Biochemist: The target is a subtilase-type protease inhibitor from an unclassified Streptomyces, possibly one domain of it, and the binder is a nanobody.

Target: MVFTVAHGSGAPTDTVMRASTLSCSYTAEGTHPAPRAACDALNATDGELDRLLATPNASRACPKHFAPVTVTADGVLHGRRVAWKHTFSNACMMSATLNGNPVYAF

Starting nanobody: EVQLQASGGGLVQAGGSLRLSCAASRSIAGAFGLGWYRQAPGKQRELVASIFINGYTYYPDSVKGRFAISRDNAENTVYLQMNSLKPEDTAVYYCNTIDRFFRMFWGQGTQVTVSS

Where is the site?

Structural biologist: It spans the target's strand residues V5, H7, M17 and R18, a helical stretch from A91 to L98, and loops around H65 and A105. Numbering is sequential along each chain, without an antibody scheme. All structures and binding effects here are computed, not measured.

Biochemist: What does F102Y do? The binder's F102, in CDR3, lies against target M94, S95, L98 and Y104, with a backbone hydrogen bond to S95.

Structural biologist: It is predicted to weaken binding sharply. No reliable pose emerges, so why the added hydroxyl costs so much is unclear.

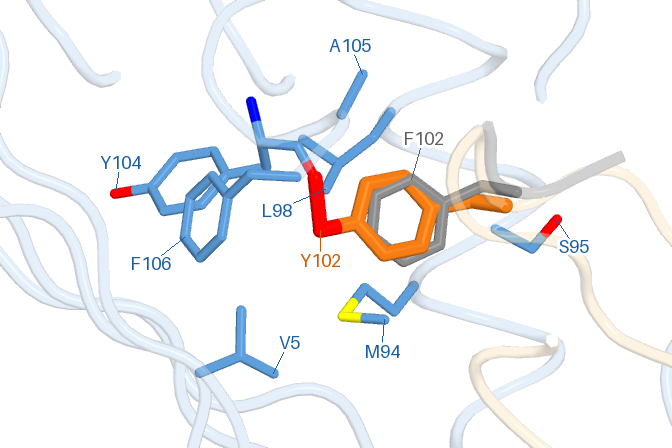
F102Y near target M94, S95, L98 and Y104, with the old side chain gray, the new one orange and the target blue. These views use one predicted model apiece and draw its polar contacts as dashes; the text follows the consensus of the predictions, so the two can differ.

Biochemist: And Y56I, where the CDR2 tyrosine rests on target H7?

Structural biologist: Predicted binding is about the same. Isoleucine keeps H7 and adds target T15, suggesting the ring is dispensable. The starting sequence remains the working design.

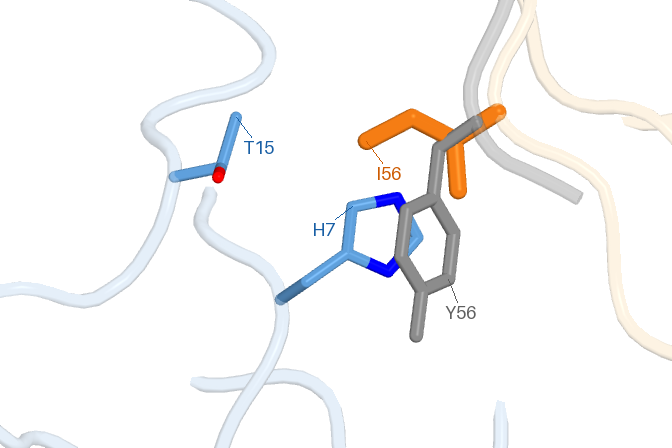
Y56I with target H7 and T15.

Biochemist: What about Y56F, at that same H7 contact?

Structural biologist: Again there is no appreciable predicted change, and it is not kept. Phenylalanine still meets H7, so the hydroxyl seems to add little.

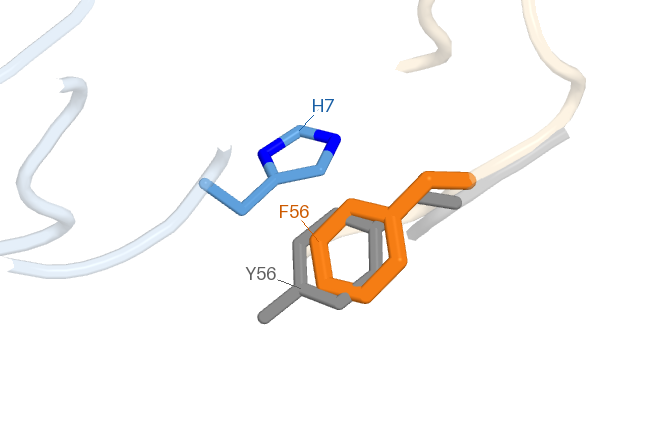
Y56F beside target H7.

Biochemist: N54D alters a CDR2 residue that touches target M17. How does it fare?

Structural biologist: It is predicted to bind better and becomes the working design. Aspartate keeps M17, and now both contacts and hydrogen-bonds to target H7. A carboxylate is a good acceptor for histidine, which probably explains the gain.

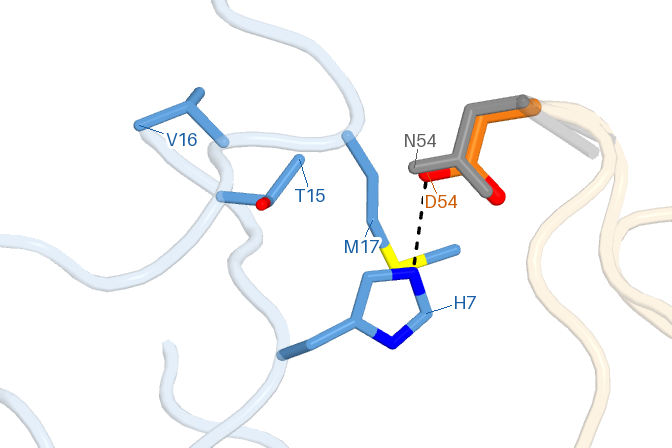
N54D with target H7, T15, V16 and M17.

Biochemist: And R100W? This CDR3 arginine hydrogen-bonds to the backbone of target A105.

Structural biologist: That brings a large predicted loss, with no dependable pose. A rigid indole presumably cannot reproduce arginine's reach and bonding geometry.

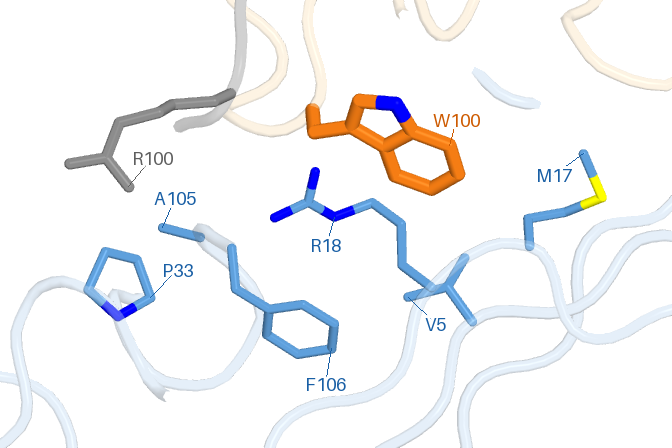
R100W near target R18, P33, A105 and F106.

Biochemist: Take F32L+M104L. In CDR1, F32 nestles against target V5, M17, R18 and M94, while CDR3's M104 touches target C92.

Structural biologist: The design is a much poorer predicted binder and cannot be placed confidently. Leucine may underfill the ring's space, but either substitution could be responsible.

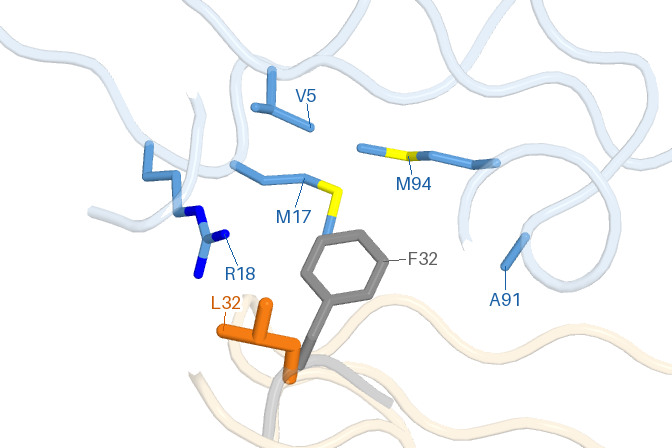
F32L, overlaid on the earlier pose, with target V5, M17, R18 and M94.

Biochemist: What happens with Y56L, replacing the tyrosine on target H7?

Structural biologist: Predicted binding holds level, and the working design keeps tyrosine. Leucine also reaches H7, which seems content with various hydrophobic neighbors here.

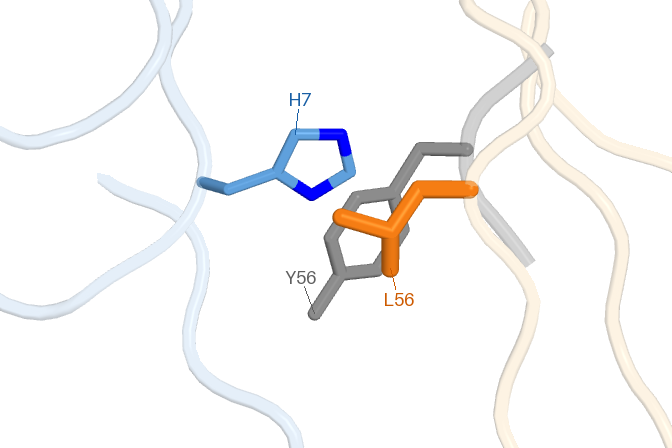
Y56L beside target H7.

Biochemist: And Y58R+F101Y? CDR2's Y58 leans on target A67. CDR3's F101 touches target A105 and, in the working design, makes a backbone hydrogen bond with target G100.

Structural biologist: Together they are predicted to weaken binding greatly, leaving the pose uncertain. Both add polarity at packing contacts, though their effects cannot be separated.

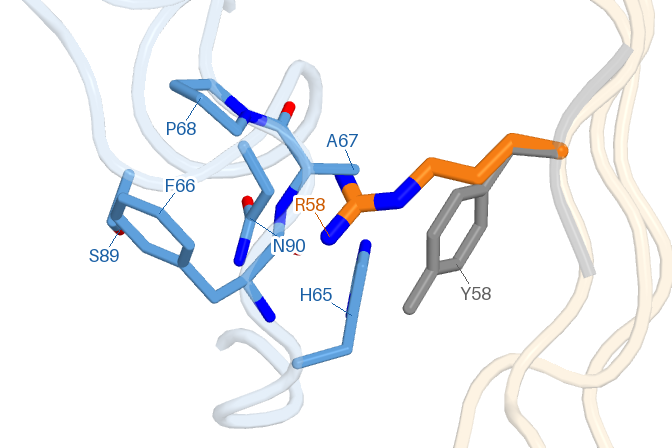
Y58R, overlaid on the earlier pose, near target H65, F66 and A67.

Biochemist: What about F102Y with D54 present? The phenylalanine still sits on target M94, S95, L98 and Y104.

Structural biologist: This time it is a predicted gain, giving a new working design. Tyrosine retains the M94, L98 and Y104 packing and the S95 backbone bond, and adds hydrogen bonds to target R18 and the Y104 backbone. Only N54D distinguishes this from the earlier attempt, so perhaps D54 steadies a pose in which the hydroxyl finds partners.

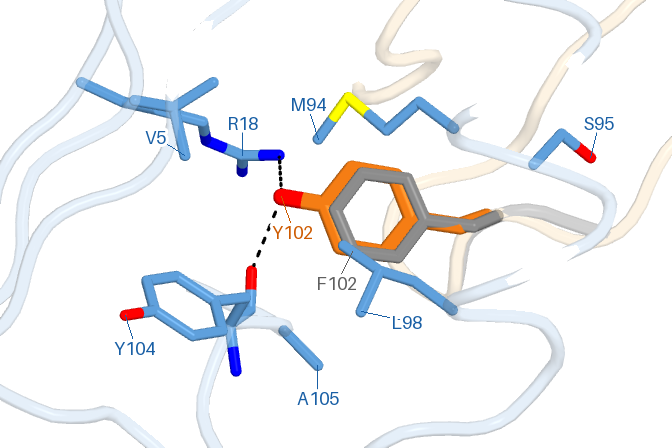
F102Y with target R18, M94, S95, L98 and Y104.

Biochemist: G33N replaces a CDR1 glycine with no consistent target contact. What follows?

Structural biologist: It is predicted to bind far worse, and no trustworthy pose appears. The contacts offer no explanation.

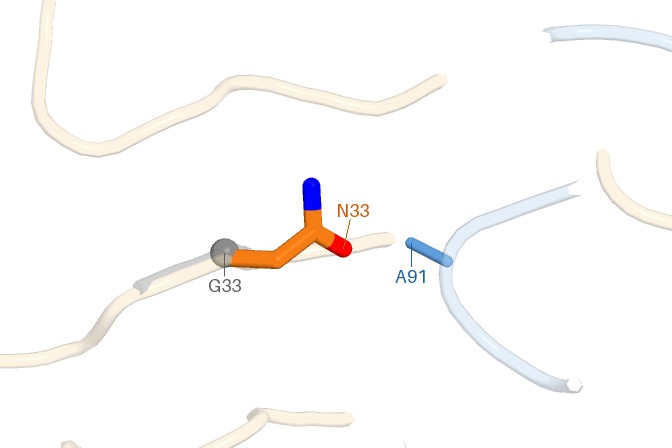
G33N, overlaid on the earlier pose, near target A91.

Biochemist: And D54W, where aspartate touches target H7 and M17 and hydrogen-bonds to H7?

Structural biologist: The predicted loss is large, with no convincing placement. Tryptophan removes the acceptor and is probably too bulky for a spot that accommodates asparagine or aspartate.

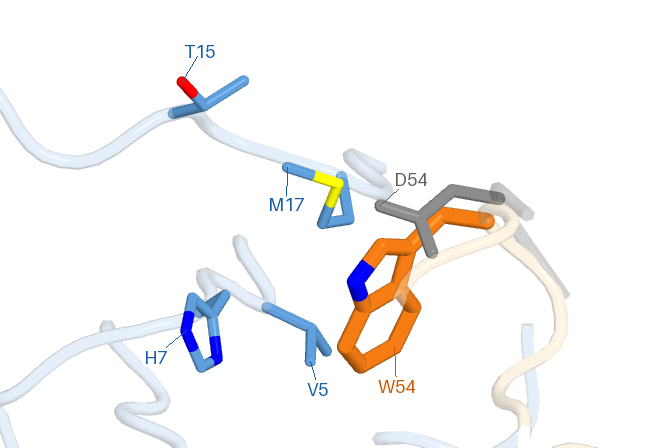
D54W with target V5, H7, T15 and M17.

Biochemist: Consider R100S+R103T in CDR3. R100 bonds to the target's A105 backbone, while R103 only grazes target S95, N99 and G100.

Structural biologist: Predicted binding weakens severely, and the pose is unresolved. Serine is probably too short to reach A105, although R103T may contribute.

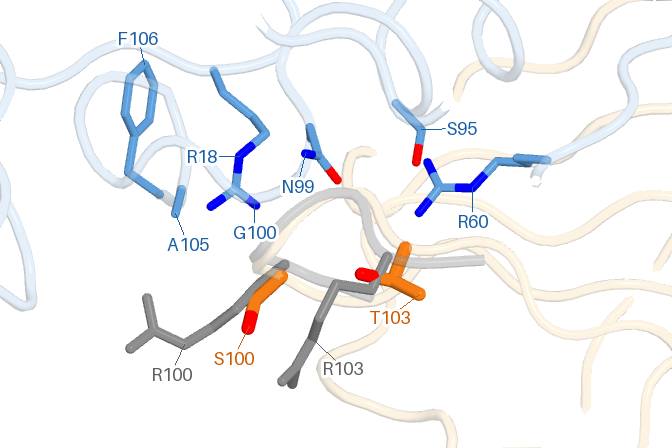
R100S+R103T near target S95, N99, G100 and A105.

Biochemist: How about F52R+M104I? CDR2's F52 covers target H7, M17 and A91, and the binder's M104 now touches target R60 and C92.

Structural biologist: This is a far poorer predicted binder, lacking a reliable pose. Putting charge on a largely nonpolar patch could be costly, but so could branching at position 104.

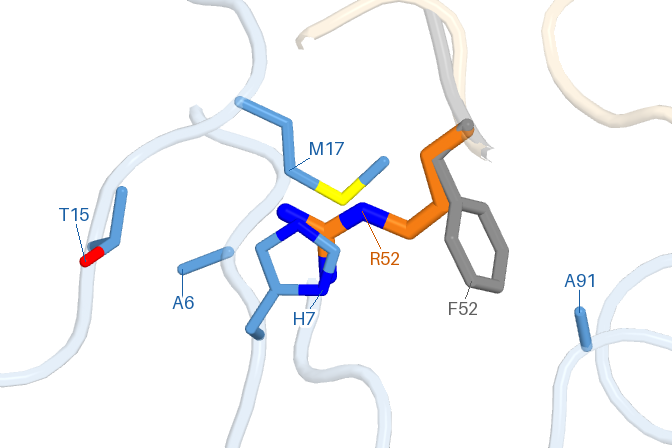
F52R, overlaid on the earlier pose, with target H7, M17 and A91.

Biochemist: And F101I, at the residue that touches target A105 and bonds to the target's G100 backbone?

Structural biologist: Predicted binding hardly moves, so F101 stays. Isoleucine keeps the A105 contact without the backbone bond, suggesting that neither the bond nor the ring is essential.

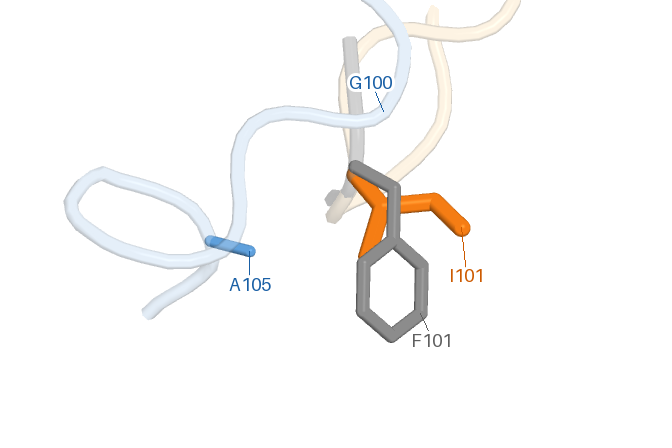
F101I with target G100 and A105.

Biochemist: What does G33N+I53V do? G33 has no regular target contact, and CDR2's I53 just brushes target R18.

Structural biologist: The pair is predicted to strengthen binding, and both enter the working design. N33 packs against target A91, V53 still brushes R18, and the binder's F52 gains target V69. Since G33N alone fares badly, the smaller valine may let the loops accommodate asparagine. Without a design carrying I53V alone, its own contribution is unknown.

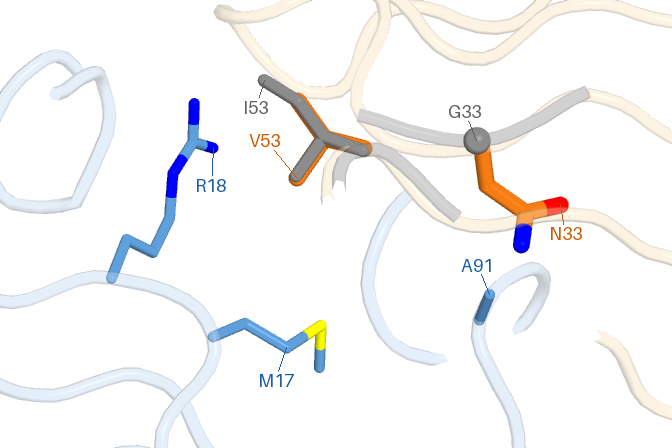
G33N+I53V with target M17, R18 and A91.

Biochemist: And R100K, at the hydrogen bond to the target's A105 backbone?

Structural biologist: It is predicted to bind much worse. Lysine only skims target R18 and A105, and the bond is gone. Positive charge alone seems insufficient without arginine's longer reach and flat donor group.

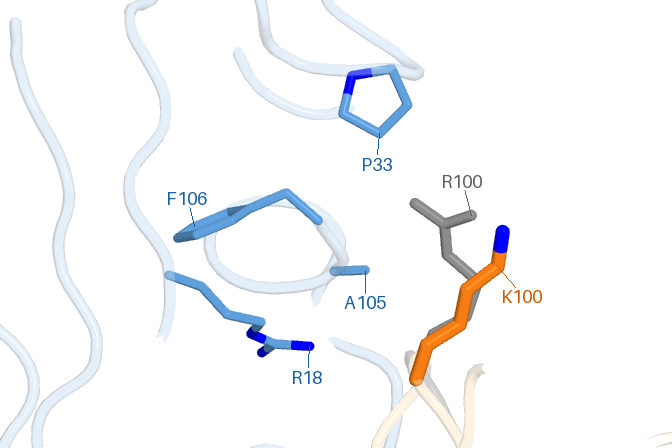
R100K near target R18, P33, A105 and F106.

Biochemist: What about Y56R+Y102F? Y56 rests on target H7. Y102 packs against target M94, L98 and Y104, and bonds to R18, S95 and the Y104 backbone.

Structural biologist: That is a predicted loss. R56 still touches H7, and F102 keeps the packing and the S95 backbone bond, but the bonds to R18 and Y104 disappear. Losing the hydroxyl is a plausible cause, though Y56R may matter too.

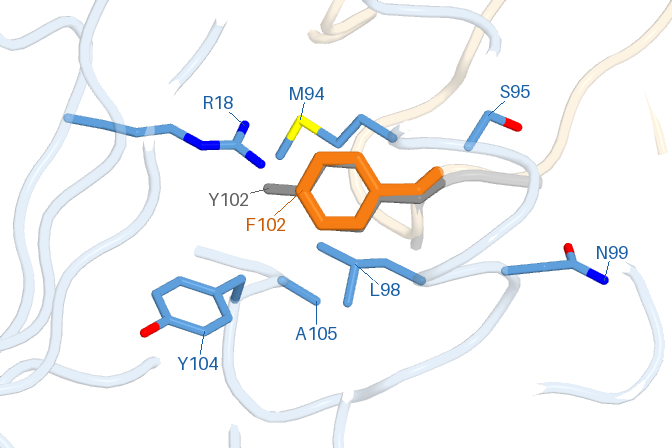
Y102F with target R18, M94, S95, L98 and Y104.

Biochemist: And R100E, again replacing the arginine bonded to target A105?

Structural biologist: It is predicted to weaken binding drastically, with no credible pose. Glutamate cannot donate a hydrogen bond to a backbone carbonyl, as arginine presumably does.

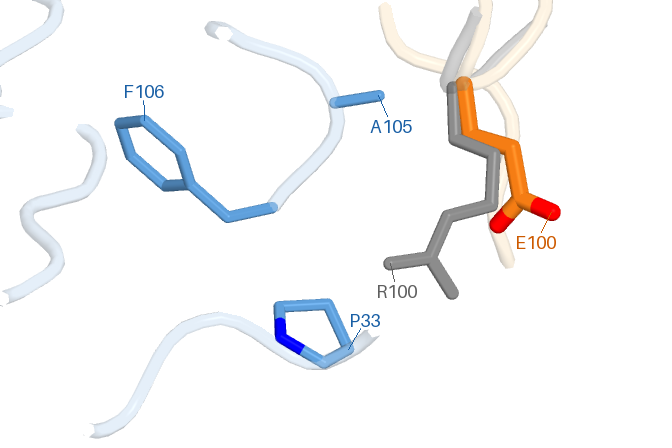
R100E, overlaid on the earlier pose, near target P33, A105 and F106.

Biochemist: Which design comes out best overall?

Structural biologist: The one carrying G33N+I53V+N54D+F102Y. It is a far better predicted binder than the start, with a confidently modelled interface.

Final nanobody: EVQLQASGGGLVQAGGSLRLSCAASRSIAGAFNLGWYRQAPGKQRELVASIFVDGYTYYPDSVKGRFAISRDNAENTVYLQMNSLKPEDTAVYYCNTIDRFYRMFWGQGTQVTVSS

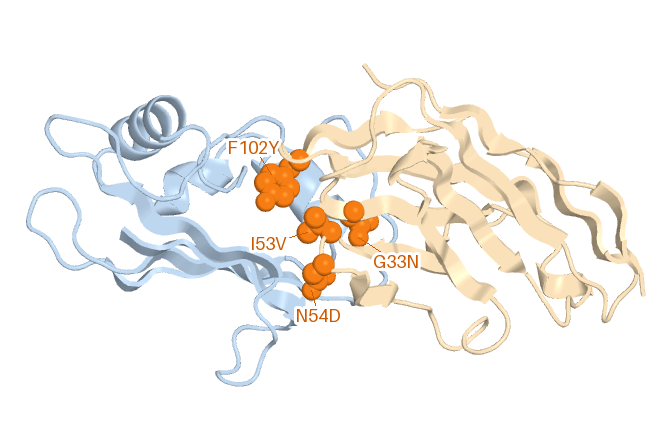
The final complex, with the target pale blue, the binder pale orange and the changed side chains as orange spheres.

Biochemist: What does this target want from a binder?

Structural biologist: The predictions favor hydrophobic packing with well-placed hydrogen bonds. On the binder, that means arginine at 100 for the target's A105 backbone and aspartate at 54 for target H7. With D54 present, they favor tyrosine at 102, spanning target M94, L98 and Y104 and bonding to R18. Asparagine at 33, against target A91, is favored only alongside V53.

The binder's F32 and F52 cover the patch around target M17, while Y58 meets A67 and M104 meets C92. They look worth keeping, although each changes only in paired substitutions. Binder Y37, L47 and I98 also contact the target but are never varied. Position 56 tolerates several hydrophobic side chains, and 101 accepts isoleucine.

The predictions argue against replacing R100, even with lysine, against tryptophan's bulk at 54, and against assuming that a substitution behaves alike in every background.